The target was the TfoX C-terminal domain-containing protein from Sphaerotilaceae.

Target sequence: MHSDVVSAGWQGLGPRSREQLAAIGIDTPDRLRSCDAFDAYARIKARWPGASRNLVYALLGAQEGRDWRDIARERRTEVLLRLDAMGLAPR

Starting nanobody, numbered sequentially along the chain: QVQLQESGGGLVQPGGSLRLSCAASGSISSDDSIGWYRQAPGKQREPVAISAPGGRLLYAEPVKGRFTISRDNAQNKVYLQMNSLKPEDTAVYYCWLYDRAELRQSWGQGTQVTVSS

Computed backbone of the complex, before any changes:
Amino acid sequence: MHSDVVSAGWQGLGPRSREQLAAIGIDTPDRLRSCDAFDAYARIKARWPGASRNLVYALLGAQEGRDWRDIARERRTEVLLRLDAMGLAPR
Amino acid sequence: QVQLQESGGGLVQPGGSLRLSCAASGSISSDDSIGWYRQAPGKQREPVAISAPGGRLLYAEPVKGRFTISRDNAQNKVYLQMNSLKPEDTAVYYCWLYDRAELRQSWGQGTQVTVSS
């Protein structure tokens, strides 16, 4: 939960999330910063169906250098609309 | 792979209207989502209006009642009618297609909409 590695461009992304991202080619901070968070989530979700929607917020948070909980509070409607449009609507 | 080209952007005064068009290079499947995103300077690209499978129309809250998305299936085009435009609508507007079967997004190059006095 409290890893110093999180502050090196991977804020809010734990070891499992980082492994999943690496598996789809997102294995550096630059690649994480430049990727489409929703595309990354869709590809991870397709390979690991149990992936949580919180991963989307964590990806956006890491890209912006912000706590994912702030992202979830401020961008929830936008994120849910896009996930709905991608066929990844919440349960 | 479908290619998307937007047109119809421009400079307009507050309260004005514009109609954006998006031409697709191939047929758009009924299982695809297609629509419009926008990106204002210094902001993240955000959804605006999307035509989703099953005839569902999804609108971002700031544009509800002012923007209307529509399709012309015979011409493989999607339109965004933007009425009552406000300065905060200033952005580059992108056509977006999501092929759910292939997990593939397609983006247009964008068209600038500027709402200014």
């Amino acid at each position: 939960m409290h890893s110093d590695v999180v502050s090196a461009g991977w804020q809010g992304l734990g070891p499992r999330s980082r492994e999943q991202l690496a598996a789809i080619g997102i294995d550096t901070p630059d690649r994480l910063r430049s990727c489409d968070a929703f595309d990354a989530y869709a590809r991870i979700k397709a390979r690991w169906p149990g992936a949580s929607r919180n991963l989307v917020y964590a990806l956006l948070g890491a890209q912006e250098g912000r706590d994912w909980r702030d992202i979830a509070r401020e961008r929830r409607t936008e994120v849910l609309l896009r996930l709905d449009a991608m066929g990844l609507a919440p349960r | 792979q479908v290619q998307l080209q937007e047109s119809g952007g421009g400079l307009v005064q507050p309260g004005g209207s514009l109609r954006l068009s998006c031409a697709a290079s191939g047929s758009i499947s009924s299982d695809d989502s297609i629509g419009w995103y926008r990106q204002a300077p210094g902001k993240q690209r955000e959804p605006v209006a999307i035509s989703a499978p099953g005839g569902r129309l999804l609108y971002a809250e700031p544009v509800k009642g002012r923007f209307t998305i529509s399709r012309d299936n015979a011409q493989n085009k999607v339109y965004l009618q933007m009425n009552s435009l406000k300065p905060e609508d200033t952005a580059v507007y992108y056509c977006w297609l999501y092929d759910r079967a292939e997990l593939r997004q397609s983006w247009g190059q964008g068209t600038q909409v500027t709402v200014s006095s």

All structures and binding outcomes described here were predicted by computation, and none was measured.

## Variant 1: Ser33Thr

Ser33, in the binder's CDR1, hydrogen-bonded to the backbone of target Ala85. Ser33Thr was predicted to weaken binding greatly, and the starting design remained the current lead. No reliable complex emerged. Threonine keeps the hydroxyl, but branching near the backbone may have misdirected it.

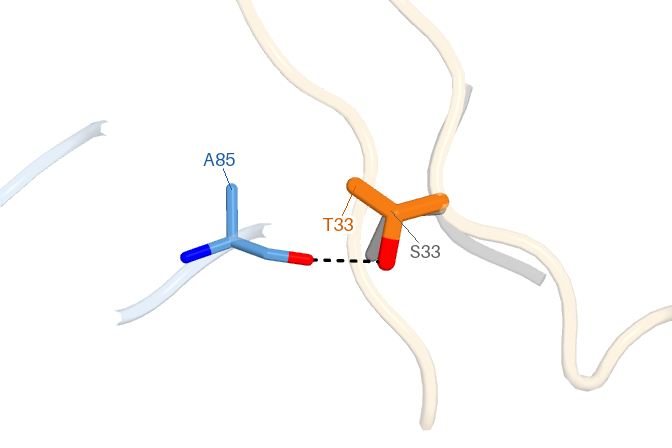
Ser33Thr beside target Ala85, with the old side chain gray, the new one orange and target residues blue. Throughout, dashed lines are the polar contacts of just the one model drawn; the description keeps to bonds found in a majority of the models.

## Variant 2: Ile50Val

Binder Ile50, in CDR2, packed against target Leu81 and Ala85. Taken on its own, Ile50Val appeared to favor predicted binding strongly, and the variant became the current lead. Valine touched only Ala85. Being one carbon smaller, it perhaps let this nonpolar stretch of target helix sit more comfortably.

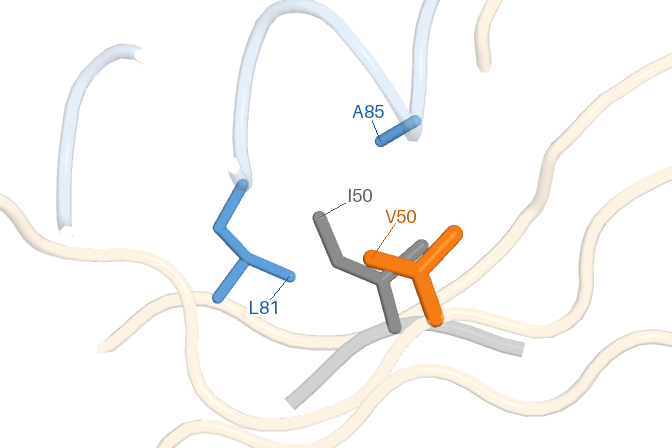
Ile50Val with target Leu81 and Ala85.

## Variant 3: Leu58Lys and Gln105Leu

Binder Leu58, in CDR2, rested against target Leu81, Asp84 and Ala85, while Gln105, in CDR3, hydrogen-bonded to target Asp36 and Asp39. Modelling placed Leu58Lys with Gln105Leu far below the current lead. The docking became uncertain. Either a charge in a largely nonpolar contact or the loss of glutamine's hydrogen bonds could have been responsible.

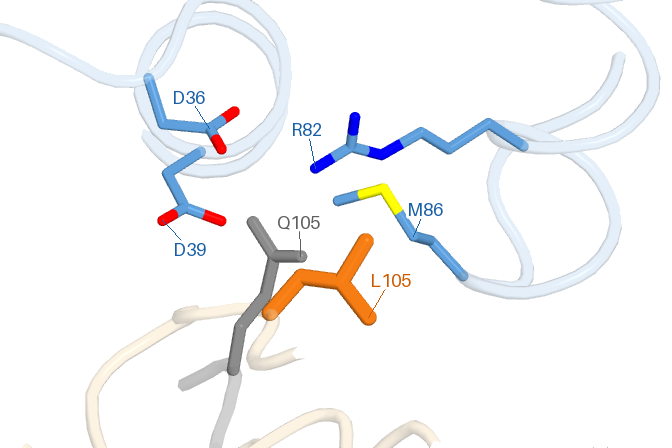
Gln105Leu with target Asp36, Asp39, Arg82 and Met86.

## Variant 4: Tyr59Phe and Tyr98Trp

Binder Tyr59, in CDR2, only grazed target Leu81, and Tyr98, in CDR3, lay against target Met86. Together, Tyr59Phe and Tyr98Trp strengthened predicted binding, and both were carried forward.

Phe59 remained peripheral. Trp98 packed against target Ala42 as well as Met86 and hydrogen-bonded to the Met86 backbone, while binder Gln44 reached target Arg75. The broad indole ring, with its NH donor, plausibly suited this site, although neither mutation was tested alone.

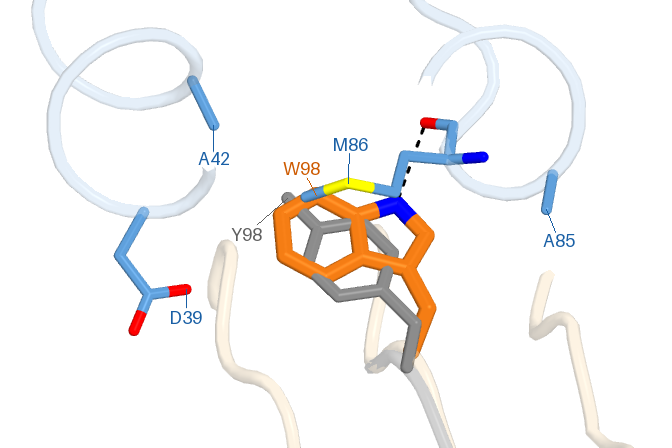
Tyr98Trp with target Asp39, Ala42, Ala85 and Met86.

## Variant 5: Leu58Phe

Binder Leu58 still contacted target Leu81, Asp84 and Ala85. By itself, Leu58Phe appeared to disfavor predicted binding strongly. The model found no convincing arrangement, possibly because a rigid ring fitted poorly against the helix.

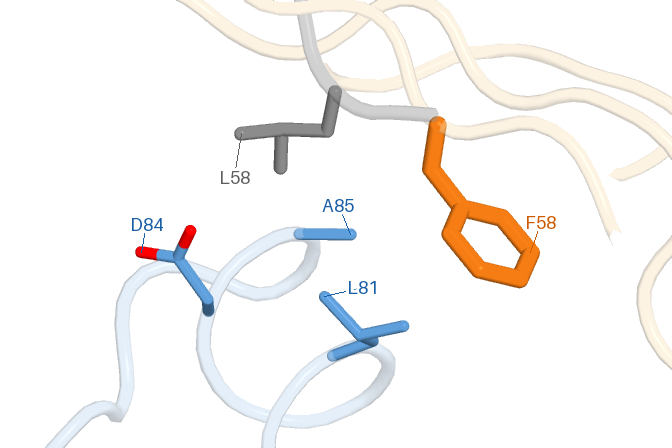
Leu58Phe with target Leu81, Asp84 and Ala85.

## Variant 6: Ser33Arg

Binder Ser33 retained its hydrogen bond to the backbone of target Ala85. Computation placed Ser33Arg about level with the current lead, and it was not adopted.

Arginine bonded to the backbones of target Asp84 and Ala85 and lay against Met86. Binder Arg100 also reached target Gly87, but binder Gln105 lost its bond to target Arg82, so the changes may have cancelled. Arginine's accommodation suggested that threonine's problem had been shape rather than size.

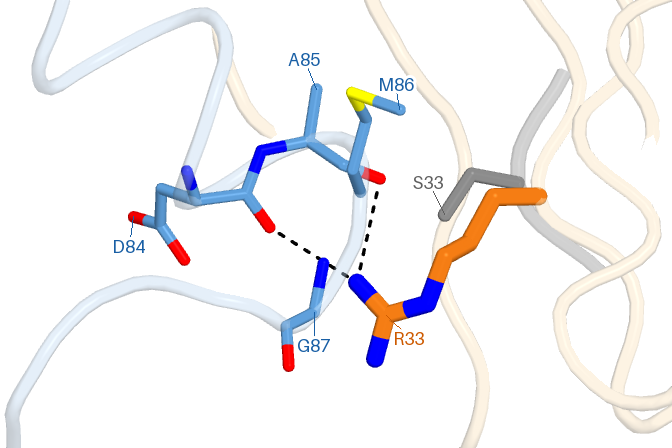
Ser33Arg with target Asp84, Ala85, Met86 and Gly87.

## Variant 7: Phe59Leu and Gln105Arg

Binder Phe59 brushed target Leu81, whereas Gln105 now hydrogen-bonded to target Asp36, Asp39 and Arg82. Phe59Leu with Gln105Arg sharply weakened predicted binding. No dependable complex formed in the model. Arginine might have suited the aspartates yet been repelled by Arg82, though an effect of Phe59Leu could not be excluded.

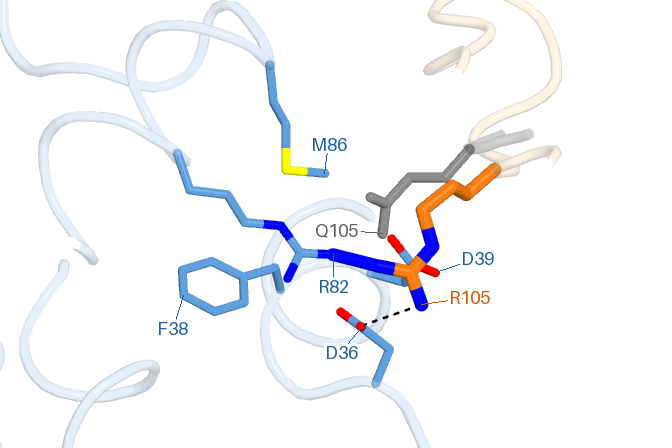
Gln105Arg with target Asp36, Asp39, Arg82 and Met86.

## Variant 8: Gln105Tyr

Besides those hydrogen bonds, binder Gln105 packed against target Asp39 and Met86. Alone, Gln105Tyr appeared highly unfavorable for predicted binding. The binder's placement was unresolved. A hydroxyl on a bulky ring probably could not replace an amide that donates and accepts bonds through separate atoms.

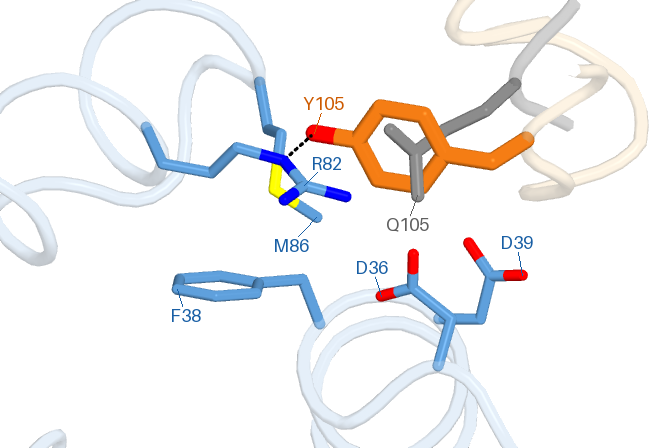
Gln105Tyr with target Asp36, Asp39, Arg82 and Met86.

## Variant 9: Trp96Tyr and Leu103Asn

In the binder's CDR3, Trp96 covered target Ala85 and Met86, and Leu103 lightly touched target Ala42 and Ala46. Modelling ranked Trp96Tyr with Leu103Asn far beneath the current lead. It yielded no trustworthy docking. Both mutations reduced nonpolar surface, and either might have loosened the fit.

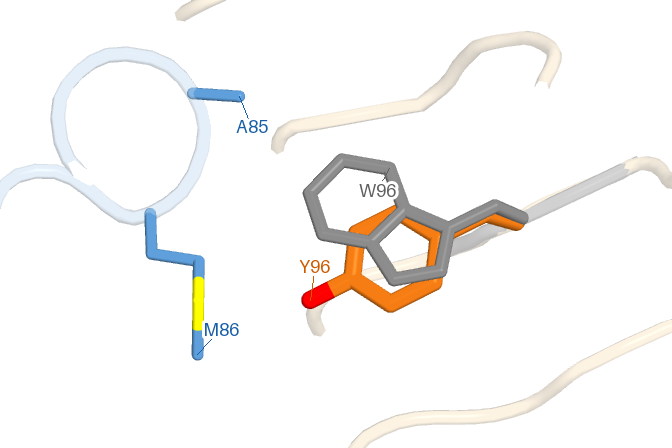
Trp96Tyr, laid onto the earlier design's pose, with target Ala85 and Met86.

## Variant 10: Leu58Met

Binder Leu58 lay along target Leu81, Asp84 and Ala85. Leu58Met was predicted to strengthen binding, and the variant became the current lead.

Methionine kept the Asp84 and Ala85 contacts but left Leu81. Binder Arg56 gained a hydrogen bond to the target's Asp84 backbone, Trp96 reached target Arg82, and the Leu103 backbone bonded to target Arg43. Binder Gln44 and Pro47 lost contact with target Arg75 and Arg82, respectively. A flexible, uncharged chain may have allowed a resettling that phenylalanine could not.

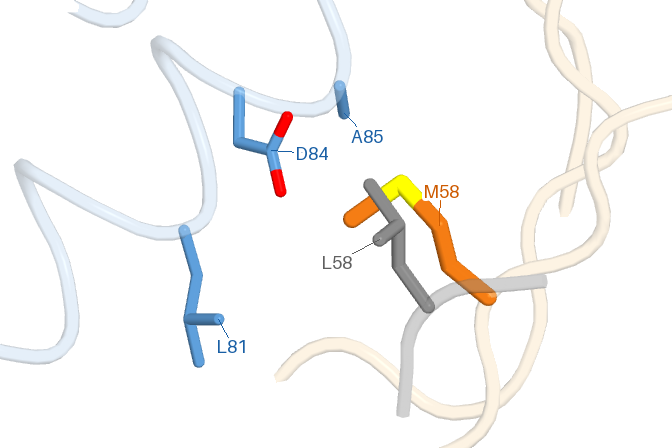
Leu58Met with target Leu81, Asp84 and Ala85.

## Variant 11: Trp98Arg

Binder Trp98 spanned target Ala42 and Met86 and bonded to the Met86 backbone. In isolation, Trp98Arg appeared to disfavor predicted binding heavily. No credible complex was obtained. Arginine can donate hydrogen bonds, but its charged, narrow chain was probably a poor cover for these nonpolar residues.

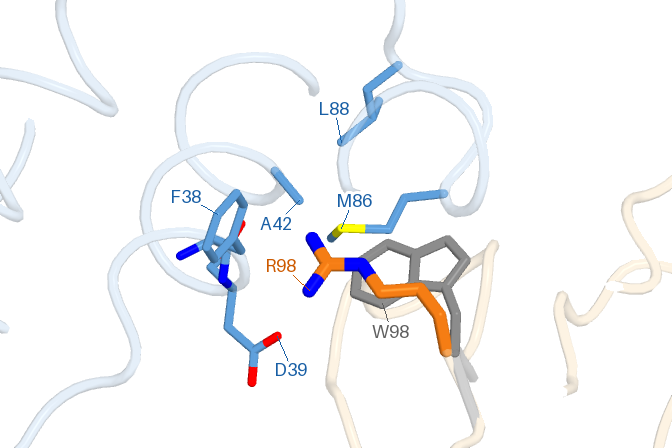
Trp98Arg, laid onto the earlier design's pose, with target Asp39, Ala42 and Met86.

## Variant 12: Trp96Tyr

Binder Trp96 now contacted target Arg82, Ala85 and Met86. Computation put Trp96Tyr far below the current lead. The docking was again unreliable, this time without Leu103Asn. Tyrosine's smaller, hydroxyl-bearing ring presumably could not reproduce tryptophan's packing.

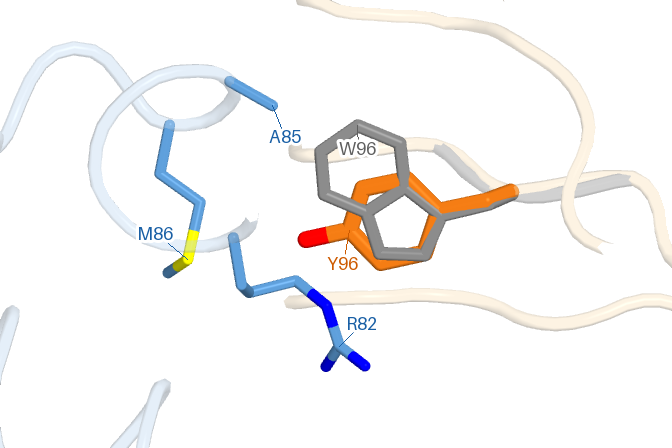
Trp96Tyr, laid onto the earlier design's pose, with target Arg82, Ala85 and Met86.

## Variant 13: Arg56Leu

Binder Arg56, in CDR2, formed a salt bridge with target Asp84 and a hydrogen bond to its backbone. Arg56Leu greatly weakened predicted binding. The model did not settle on a complex, probably because leucine's side chain could supply neither interaction.

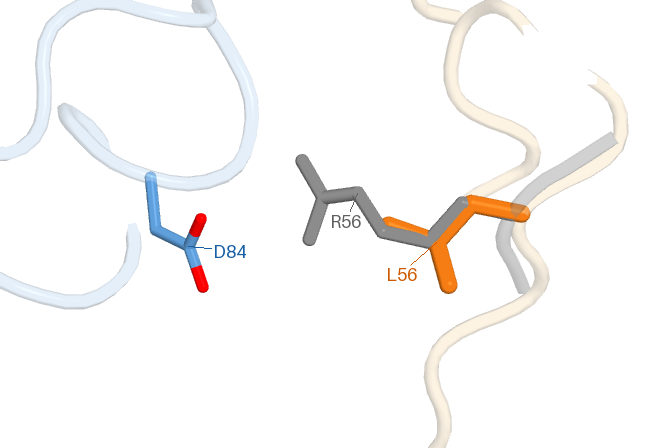
Arg56Leu, laid onto the earlier design's pose, with target Asp84.

## Variant 14: Trp98Leu

Binder Trp98 provided both packing, against target Ala42 and Met86, and a hydrogen bond. Taken alone, Trp98Leu appeared strongly detrimental to predicted binding. No clear binding mode remained. Since tyrosine had been tolerated but arginine and leucine were not, the site seemed to need an aromatic ring.

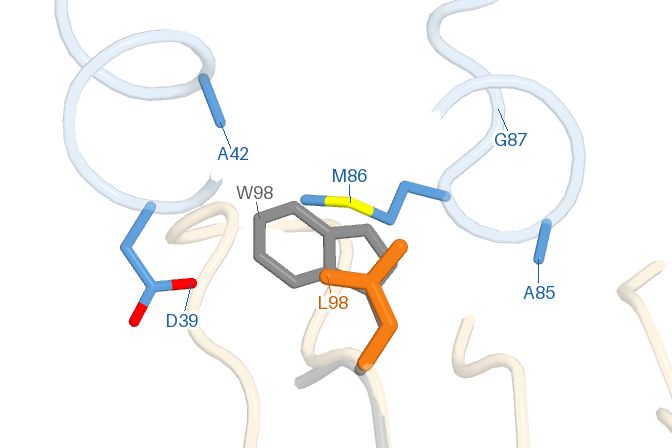
Trp98Leu, laid onto the earlier design's pose, with target Ala42, Ala85 and Met86.

## Variant 15: Gln105Val

Binder Gln105 hydrogen-bonded to target Asp36, Asp39 and Arg82, and its backbone also bonded to Asp39. Modelling placed Gln105Val far behind the current lead. The complex was poorly defined. Short, nonpolar valine probably left these charged residues without a side-chain partner.

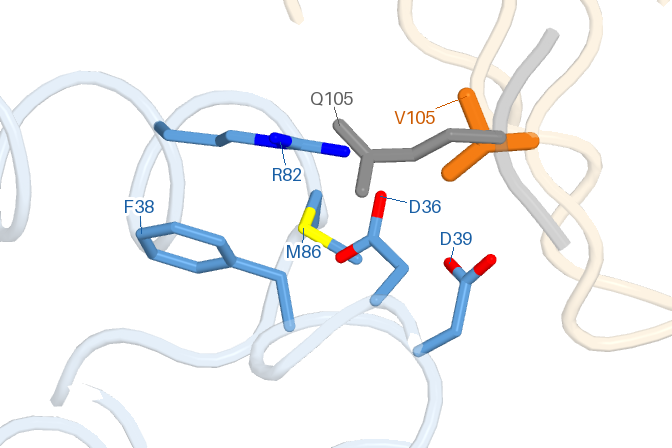
Gln105Val with target Asp36, Asp39, Arg82 and Met86.

## Variant 16: Arg56Tyr and Leu103His

Binder Arg56 paired with target Asp84, while Leu103 packed against target Arg43 and bonded to it through the backbone. Arg56Tyr with Leu103His was predicted to weaken binding severely. No reliable docking resulted. Losing the salt bridge was a plausible cause, as with Arg56Leu, but histidine may also have contributed.

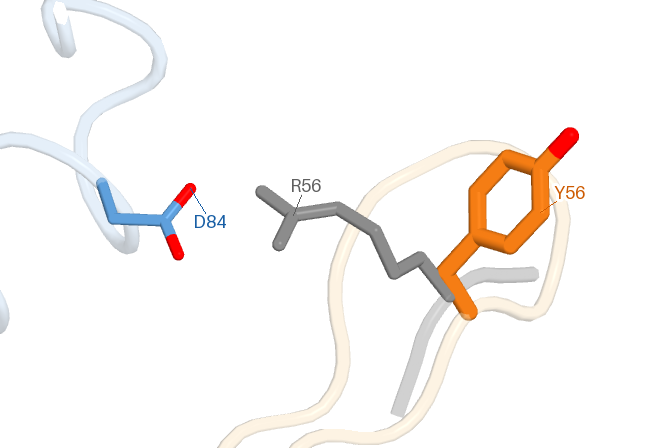
Arg56Tyr, laid onto the earlier design's pose, with target Asp84.

## Variant 17: Ser33Arg and Ala52Lys

Binder Ser33 bonded to the backbone of target Ala85, and Ala52, in CDR2, had no consistent target contact. Together, Ser33Arg and Ala52Lys appeared to favor predicted binding, and both were kept.

Arg33 again bonded to the target's Asp84 and Ala85 backbones and touched Met86, while Lys52 made no lasting contact. Binder Gln44 engaged target Glu74, Arg75 and Glu78. However, binder Val50 left target Ala85, and Arg56 lost both interactions with target Asp84. Ser33Arg had been roughly neutral in an earlier lead, so the gain could not be assigned to either mutation, and the contacts did not fully explain it.

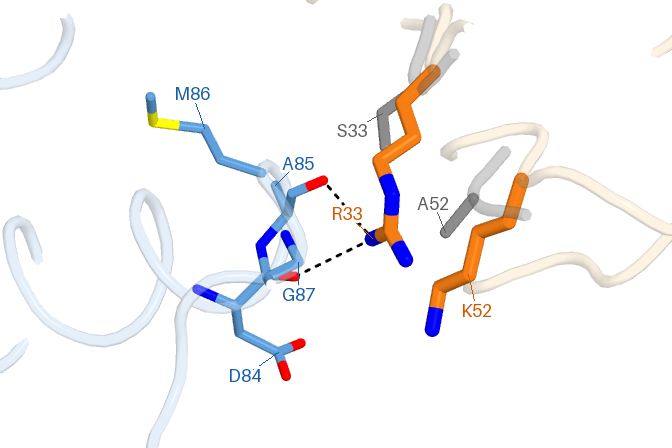
Ser33Arg and Ala52Lys, with target Asp84, Ala85, Met86 and Gly87.

## The resulting design

Variant 17 was the best overall, combining Ser33Arg, Ile50Val, Ala52Lys, Leu58Met, Tyr59Phe and Tyr98Trp. Its interface was modelled with confidence, and its predicted binding far exceeded that of the starting nanobody.

Final sequence: QVQLQESGGGLVQPGGSLRLSCAASGSISSDDRIGWYRQAPGKQREPVAVSKPGGRLMFAEPVKGRFTISRDNAQNKVYLQMNSLKPEDTAVYYCWLWDRAELRQSWGQGTQVTVSS

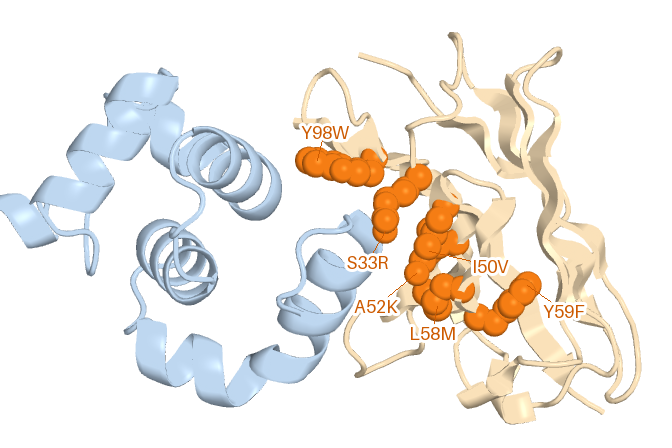
The final complex, with the target pale blue, the binder pale orange and side chains that differ from the start as orange spheres.

## What the predictions favored

The interface centered on the target helix from Leu81 to Met86. The predictions favored tryptophan at binder positions 96 and 98 to cover target Ala85, Met86 and Ala42, and glutamine at 105 to bridge target Asp36, Asp39 and Arg82. Framework residues contributed too: binder Tyr37 and Trp107 met target Arg82, Pro47 met Leu81, and Gln44 reached Glu74, Arg75 and Glu78.

Binder position 50 preferred the smaller valine, 58 the flexible methionine, and 33 an unbranched hydrogen-bond donor, serine or arginine. Arginine at 56 seemed worth keeping, although its salt bridge was absent from the final model. Binder Leu103 contacted target Arg43 but was never varied alone, and neighboring Arg104 sat near that same positive charge, an untested possible liability.

The predictions argued against threonine at 33, phenylalanine at 58, tyrosine at 96, nonaromatic residues at 98, and the tested replacements for Arg56 and Gln105.